An aspartate flanked by two cysteines sits on a helix of the target, a colicin D immunity protein domain-containing protein from Bacteroidota. That helix and the loop after it form much of the site approached by our binder, a nanobody. No binder here has been made or tested, and all structures and binding effects are predictions.

The target sequence is: MTEQKYKLLIDNYLNKGSSVEKFTNAFFQQWKHDRDNEIVHDSKFQRLIDRLFTSCDCYSENLQRPIEISETELRNEVGLLSHIWWG

The starting nanobody is: EVQLVESGGGLVQPGGSLTLSCAASGSIFRIELMAWYRQAPGKKRELVAGITHIGRTFYMDSVKGRFTISRDNAKNSVYLQMNSLRAEDTAVYYCAALIPEGSRGFTEEIYWGQGTLVTVSS

A model of the two together, with the target as the first chain:
């Protein structure tokens, strides 16, 4: 199951083993891979990673538009998602 | 793929109030922005108000203080409360949902509702 792939990406980012740029790019790749290969997750898990995809897309180093979020906001979202699903 | 259904449009006198509703279904957790746009006859469609996925709101200058956008997550719905309506607010109002492409906002899909007519006339 690909849930563990997300856990590895998230844990590495939260433990500062990867930059925000590397994390978001890897997250986009995994999410799109799952979509393109019709991989089915638990429905509640799917909602959480859909929300995180949105948050990753909204991340910006230099906030210009109202939809953009800072790395602090993104890190808080990732941490919350990880806590909700894996404790 | 997001479906949007607007309601609440109608005829109202200047100074009156209306509440527009937009119910979203489908891939709703992928929506980065829910917004109201409007288009008057012969004019370009313009952004009126928006609410981001983290709940931040924003408005065009001419509606600030008169319009309020809000969200009910339980009903997957966004509302536009319109107060102190003026003839210039007459337009077809469209609900829009912006879906990310994983490009950090450089490319987004936009889904539109069918529109709801608001007429402000004495």
């Amino acid at each position: 199951m690909t849930e563990q792939k997300y856990k590895l990406l998230i844990d590495n980012y939260l433990n500062k083993g990867s930059s925000v740029e590397k994390f978001t790019n890897a997250f986009f790749q995994q999410w799109k891979h799952d979509r393109d290969n019709e991989i089915v997750h638990d429905s509640k898990f799917q909602r959480l990673i859909d929300r995180l995809f949105t948050s990753c897309d909204c991340y910006s180093e230099n906030l210009q538009r109202p939809i953009e979020i800072s790395e602090t906001e993104l890190r808080n979202e990732v941490g919350l998602l990880s806590h909700i699903w894996w404790g | 793929e997001v479906q949007l259904v607007e309601s609440g449009g109608g005829l109202v006198q200047p100074g009156g109030s209306l509440t527009l509703s937009c119910a979203a279904s489908g891939s709703i957790f992928r929506i980065e922005l829910m917004a109201w746009y409007r288009q008057a006859p012969g004019k370009k469609r313009e952004l009126v108000a928006g609410i981001t996925h983290i709940g931040r709101t924003f408005y065009m200058d001419s509606v600030k203080g008169r319009f309020t956008i809000s969200r009910d997550n339980a009903k997957n719905s966004v509302y536009l409360q319109m107060n102190s309506l003026r003839a210039e607010d007459t337009a077809v109002y469209y609900c829009a949902a912006l879906i990310p492409e994983g490009s950090r906002g450089f490319t987004e899909e936009i889904y539109w509702g069918q529109g709801t007519l608001v007429t402000v006339s004495s």

Residues are numbered sequentially along each chain, not by an antibody scheme. Each mutant is compared with the parent sequence, meaning the best design so far. CDR1, CDR2 and CDR3 are the nanobody's binding loops.

## F29S in CDR1

Is predicted binding lower or higher after F29S? Much lower. The binder's F29 rests against target R47, and its backbone hydrogen-bonds to target T54. Serine keeps the backbone but gives up the ring, so the lost packing is the likely cause, although the mutant has no reliable bound structure to confirm it.

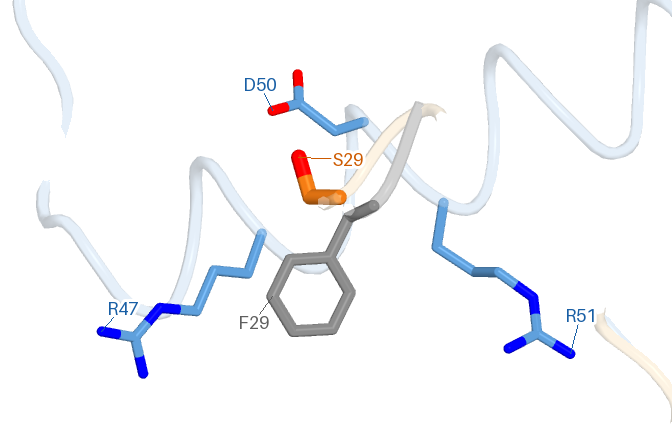
F29S laid onto the parent's pose, with the old side chain gray, the new one orange, and target R47, D50 and R51 blue. Only one of the repeated predictions is pictured each time, with dashes for its possible hydrogen bonds; the discussion ignores those that don't recur across predictions.

## H53S in CDR2

Put plainly, does H53S help or harm? It harms predicted binding severely. The binder's histidine nestles among target R51, T54 and C58 and hydrogen-bonds to S55. The mutant cannot be placed with confidence. Serine can form hydrogen bonds too, but it is probably too short to fill this space.

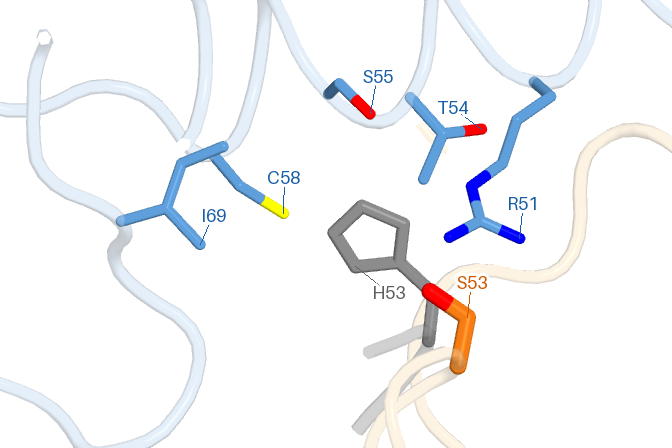
H53S laid onto the parent's pose, beside target R51, T54, S55, C58 and I69.

## H53F in CDR2

If H53F is made, does binding suffer? Yes, it is predicted to suffer greatly, and no dependable pose emerges. Phenylalanine offers a flat ring, as histidine does, but has no ring nitrogen to bond with target S55. This suggests that an aromatic shape alone is not enough here.

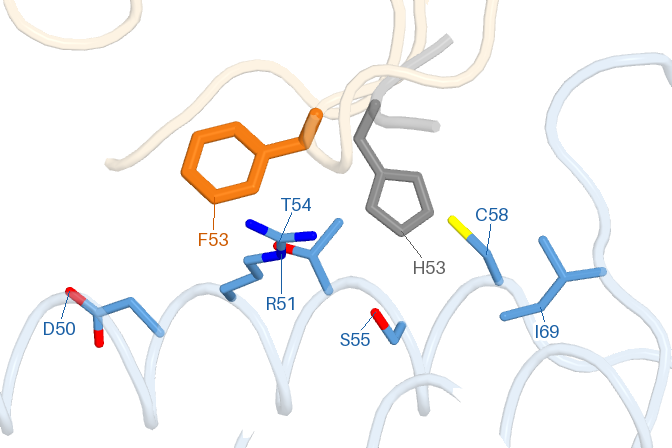
H53F with target D50, R51, T54, S55, C58 and I69.

## F58V in CDR2

Is the F58V mutant an improvement over the parent sequence? No, it is a large step backward in predicted binding. The binder's F58 lies against target P66, a familiar pairing of an aromatic face with a proline ring. Short, branched valine probably cannot supply that surface, though the mutant's placement is uncertain.

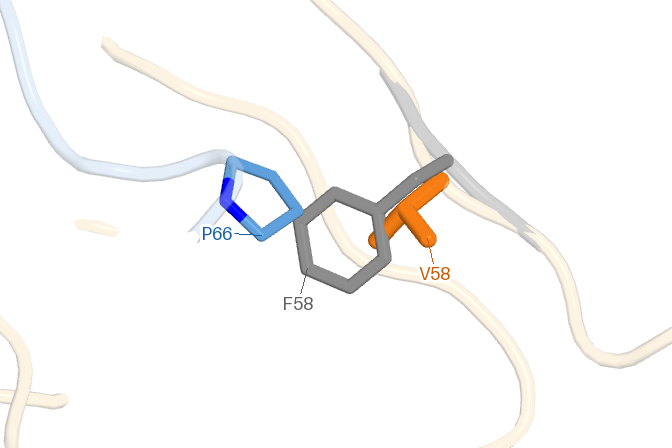
F58V laid onto the parent's pose, next to target P66.

## L33G in CDR1

Could L33G cost the binder some of its grip? Yes, the modelled grip loosens. The binder's L33 makes a hydrophobic contact with target I67. Glycine removes the side chain and makes the backbone more flexible. Either could matter, and there is no trustworthy mutant pose to help distinguish them.

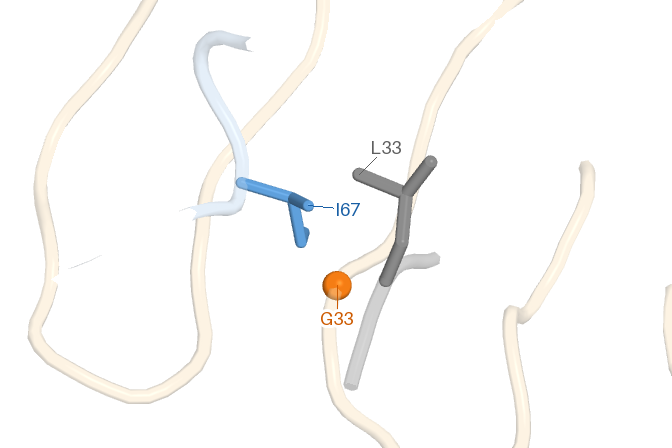
L33G beside target I67.

## E32K in CDR1

What's the verdict on E32K? Favourable: predicted binding improves. The binder's glutamate touches target C58 but holds a negative charge near target D57, the aspartate between the cysteines. Lysine keeps the C58 contact, adds one with target I67 and forms a salt bridge with D57. Turning repulsion into attraction plausibly explains the gain, and E32K joins the parent sequence.

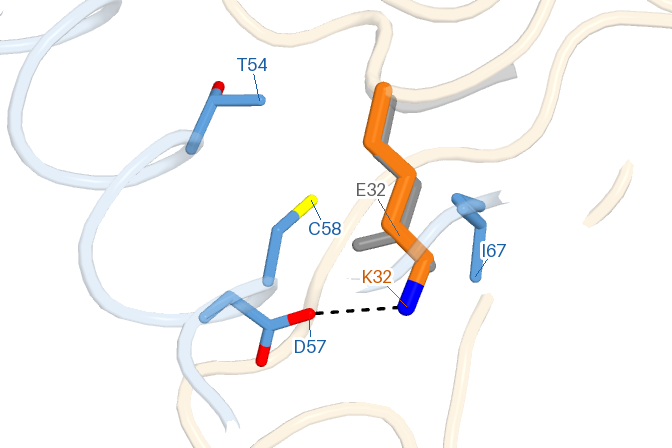
E32K with target T54, D57, C58 and I67.

## H53W in CDR2

Does H53W leave binding lower or higher? Lower, by prediction. Tryptophan still meets target R51, T54 and C58, reaches I69 and hydrogen-bonds to the backbone of I67, but it only touches S55, where histidine forms a hydrogen bond.

Elsewhere, binder T52 gains contact with target P66, while binder R30, L33 and I54 lose their packing against target W31, I67 and I69, respectively. The larger ring seems to win its contacts at its neighbours' expense.

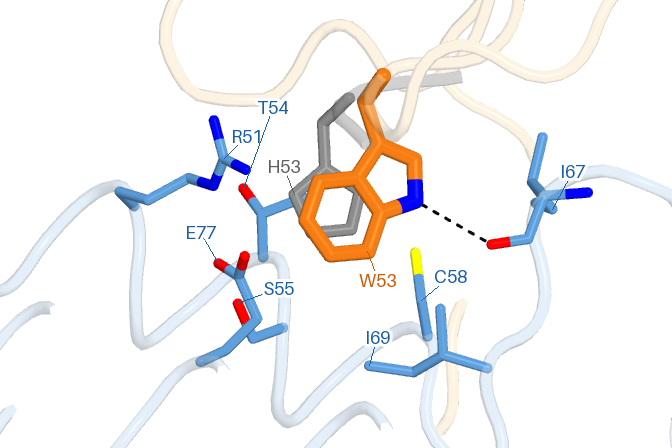
H53W among target R51, T54, S55, C58, I67 and I69.

## T52F in CDR2

Does T52F help the binder or harm it? It does serious harm to predicted binding. In the parent sequence, T52 only grazes target P66 and I67, and the mutant finds no convincing pose. A light contact need not mean spare room, and a phenyl ring may crowd this target loop.

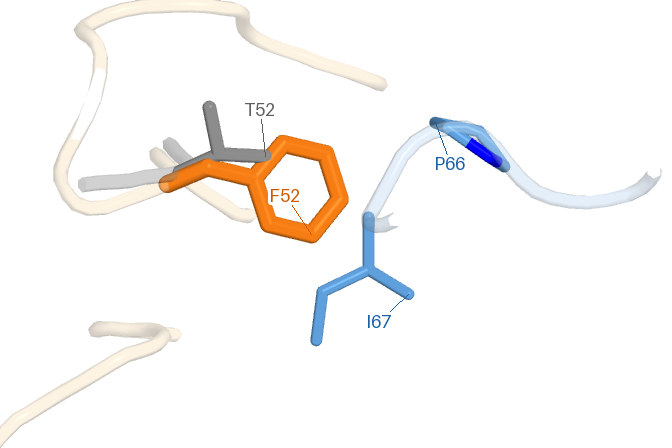
T52F beside target P66 and I67.

## R104V in CDR3

Would binding suffer with R104V? No, it is predicted to hold about steady. The binder's R104 merely brushes target D57 in the current parent sequence. Valine instead makes a backbone hydrogen bond with the target's K32, which binder F106 now touches too. Little seems to be lost or gained overall, and the replacement is not carried forward.

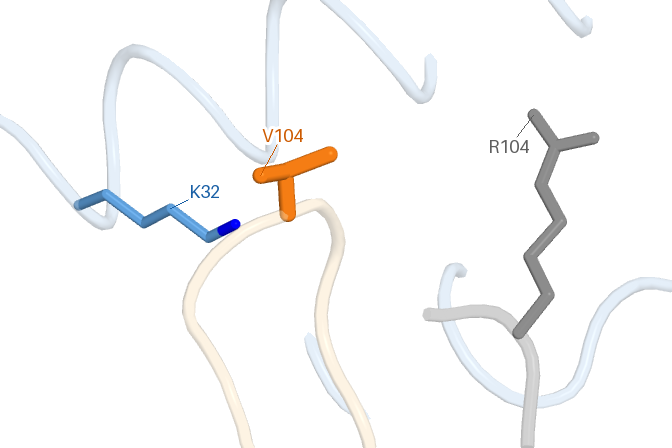
R104V near target K32, with the parent laid onto the mutant's pose.

## H53T in CDR2

Does the H53T mutant improve on the parent sequence? No, its computed binding falls far behind. Threonine only skims target R51 and T54, losing histidine's contact with C58 and its hydrogen bond to S55. A new hydrogen bond from binder R104 to target N25 does not make up the difference. A small polar side chain apparently leaves the site underfilled.

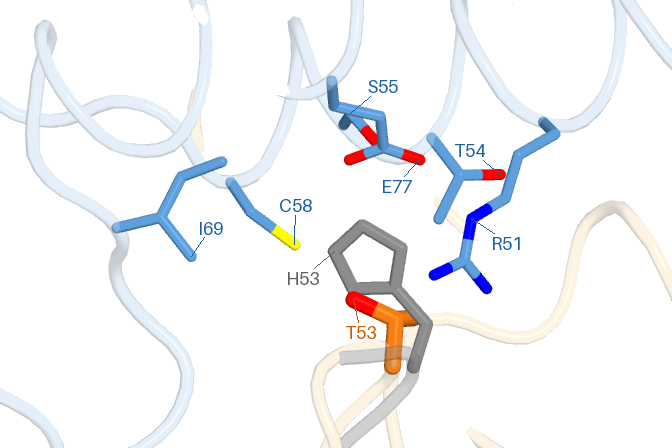
H53T with target R51, T54, S55, C58, I69 and E77.

## H53D in CDR2

Could H53D weaken the binder's hold? Yes, the predicted hold weakens sharply, and the mutant has no reliable placement. Aspartate might look like a partner for target R51, but it lacks the ring that histidine sets against R51, T54 and C58. Partly burying its charge may carry a further cost.

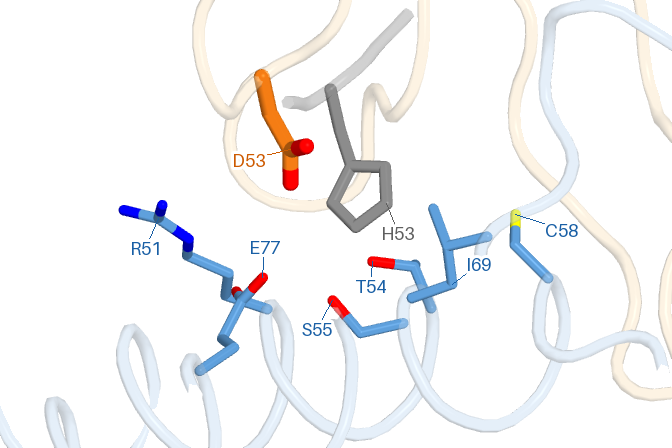
H53D among target R51, T54, S55, C58, I69 and E77.

## K32L in CDR1

What should we make of K32L in the binder? It is very unfavourable, with much weaker predicted binding. Leucine preserves lysine's contacts with target C58 and I67, but the salt bridge to D57 disappears, and binder H53 loses its packing against target R51. Since hydrophobic contact survives, the result suggests that the positive charge itself matters, beyond the removal of the original glutamate.

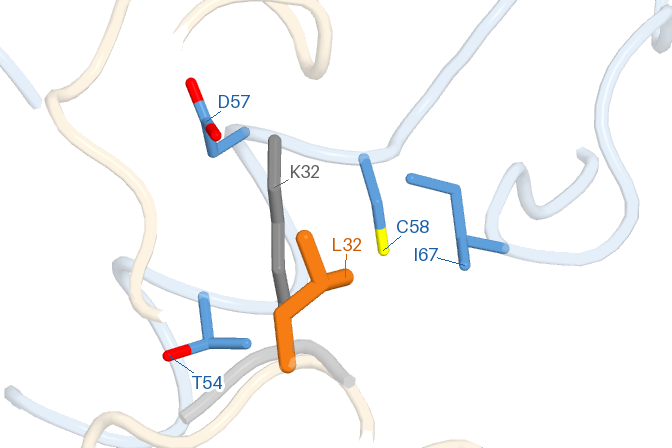
K32L with target T54, D57, C58 and I67.

## I54R in CDR2

Is binding expected to be lower or higher after I54R? Lower. The binder's I54 lies against target I69 and E77. Arginine keeps the I69 contact and forms a salt bridge with E77, while binder T52 gains contact with target P66. These contacts do not explain the decline, so a new salt bridge is no guarantee of progress.

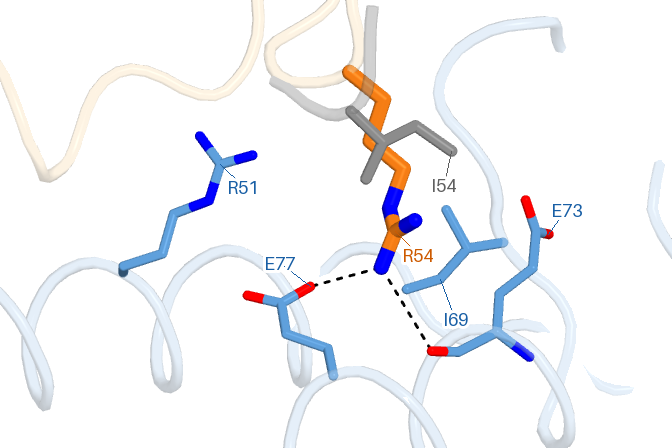
I54R with target R51, I69, E73 and E77.

## R56A in CDR2

In plain terms, is R56A a help or a harm? A major harm to predicted binding. The binder's R56 hydrogen-bonds to the backbone of target P66 and E68 and forms a salt bridge with E73. Alanine's methyl group can do none of this, which probably explains why the mutant lacks a credible pose.

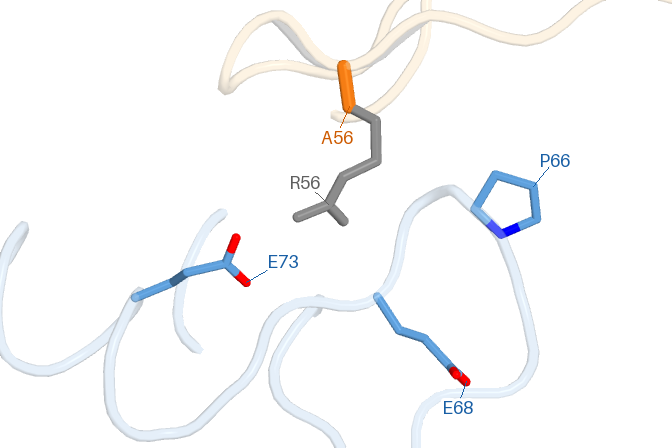
R56A beside target P66, E68 and E73.

## T52W in CDR2

If we try T52W, does binding suffer? Yes, computed binding drops steeply. Threonine's light touch on target P66 and I67 gives way to a complex that cannot be modelled with confidence. Phenylalanine fares similarly, which strengthens the inference that this position has little room for a large ring.

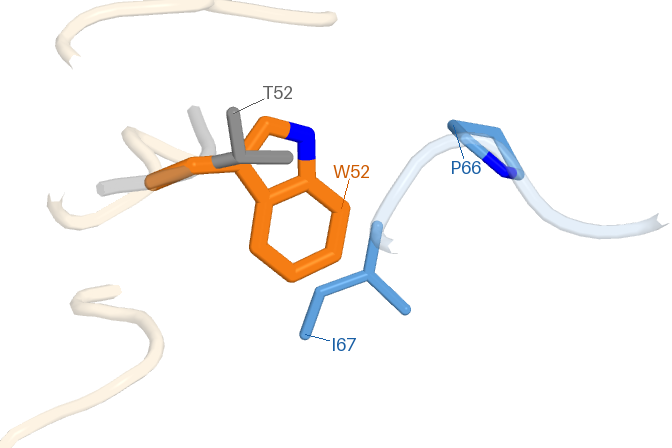
T52W next to target P66 and I67.

## G105K in CDR3

Is the G105K mutant an improvement over the parent sequence? Yes, a large improvement in predicted binding. The binder's glycine offers only a backbone hydrogen bond to target D57. Lysine instead lies against D57 and hydrogen-bonds to the backbone of target C56 and Y59. It forms no salt bridge, so its value seems to lie in a long side chain that delivers a donor to backbone oxygens.

Meanwhile, binder G102 gains a backbone hydrogen bond with the target's K32. The binder's own K32 now touches target T54, though it also comes near the like charge of target R65. The replacement is kept.

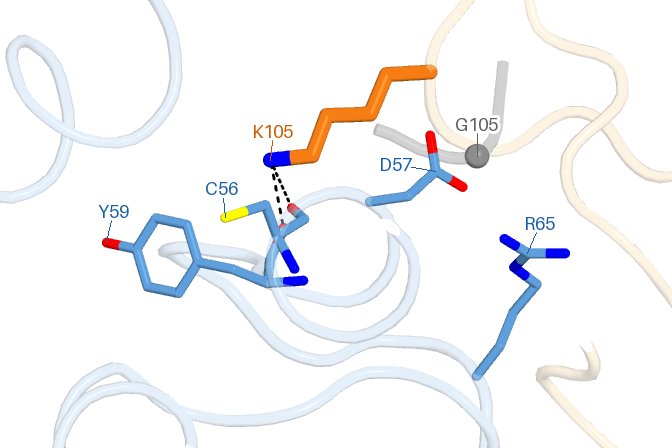
G105K with target C56, D57, Y59 and R65.

## What the target asks of a binder

The best design carries E32K and G105K and is predicted to bind far better than the starting nanobody, with a confidently modelled interface.

Its sequence is: EVQLVESGGGLVQPGGSLTLSCAASGSIFRIKLMAWYRQAPGKKRELVAGITHIGRTFYMDSVKGRFTISRDNAKNSVYLQMNSLRAEDTAVYYCAALIPEGSRKFTEEIYWGQGTLVTVSS

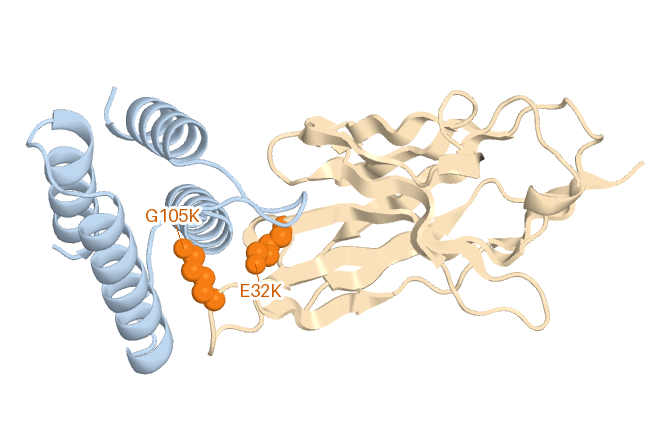
The whole final complex, with the target pale blue, the binder pale orange, and the E32K and G105K side chains as orange spheres.

Around target D57, the predictions favor lysine at binder position 32 for a salt bridge, and at 105 for packing and hydrogen bonds to the nearby backbone. They favor keeping histidine at binder position 53, where it combines a compact ring with a hydrogen bond to target S55 and outperforms every alternative tried. They also favor the binder's R56 for its reach to target E73 and the loop backbone, its aromatic F29 and F58 against target R47 and P66, and its hydrophobic L33 and I54 against target I67 and I69.

The same predictions argue against large rings at binder position 52, an acidic or purely hydrophobic side chain at 32, and trimming the side chains at 29, 33, 53, 56 or 58. Position 104 tolerates valine, and arginine at 54 is a setback, so positive charge appears useful only where its shape and partners suit the site.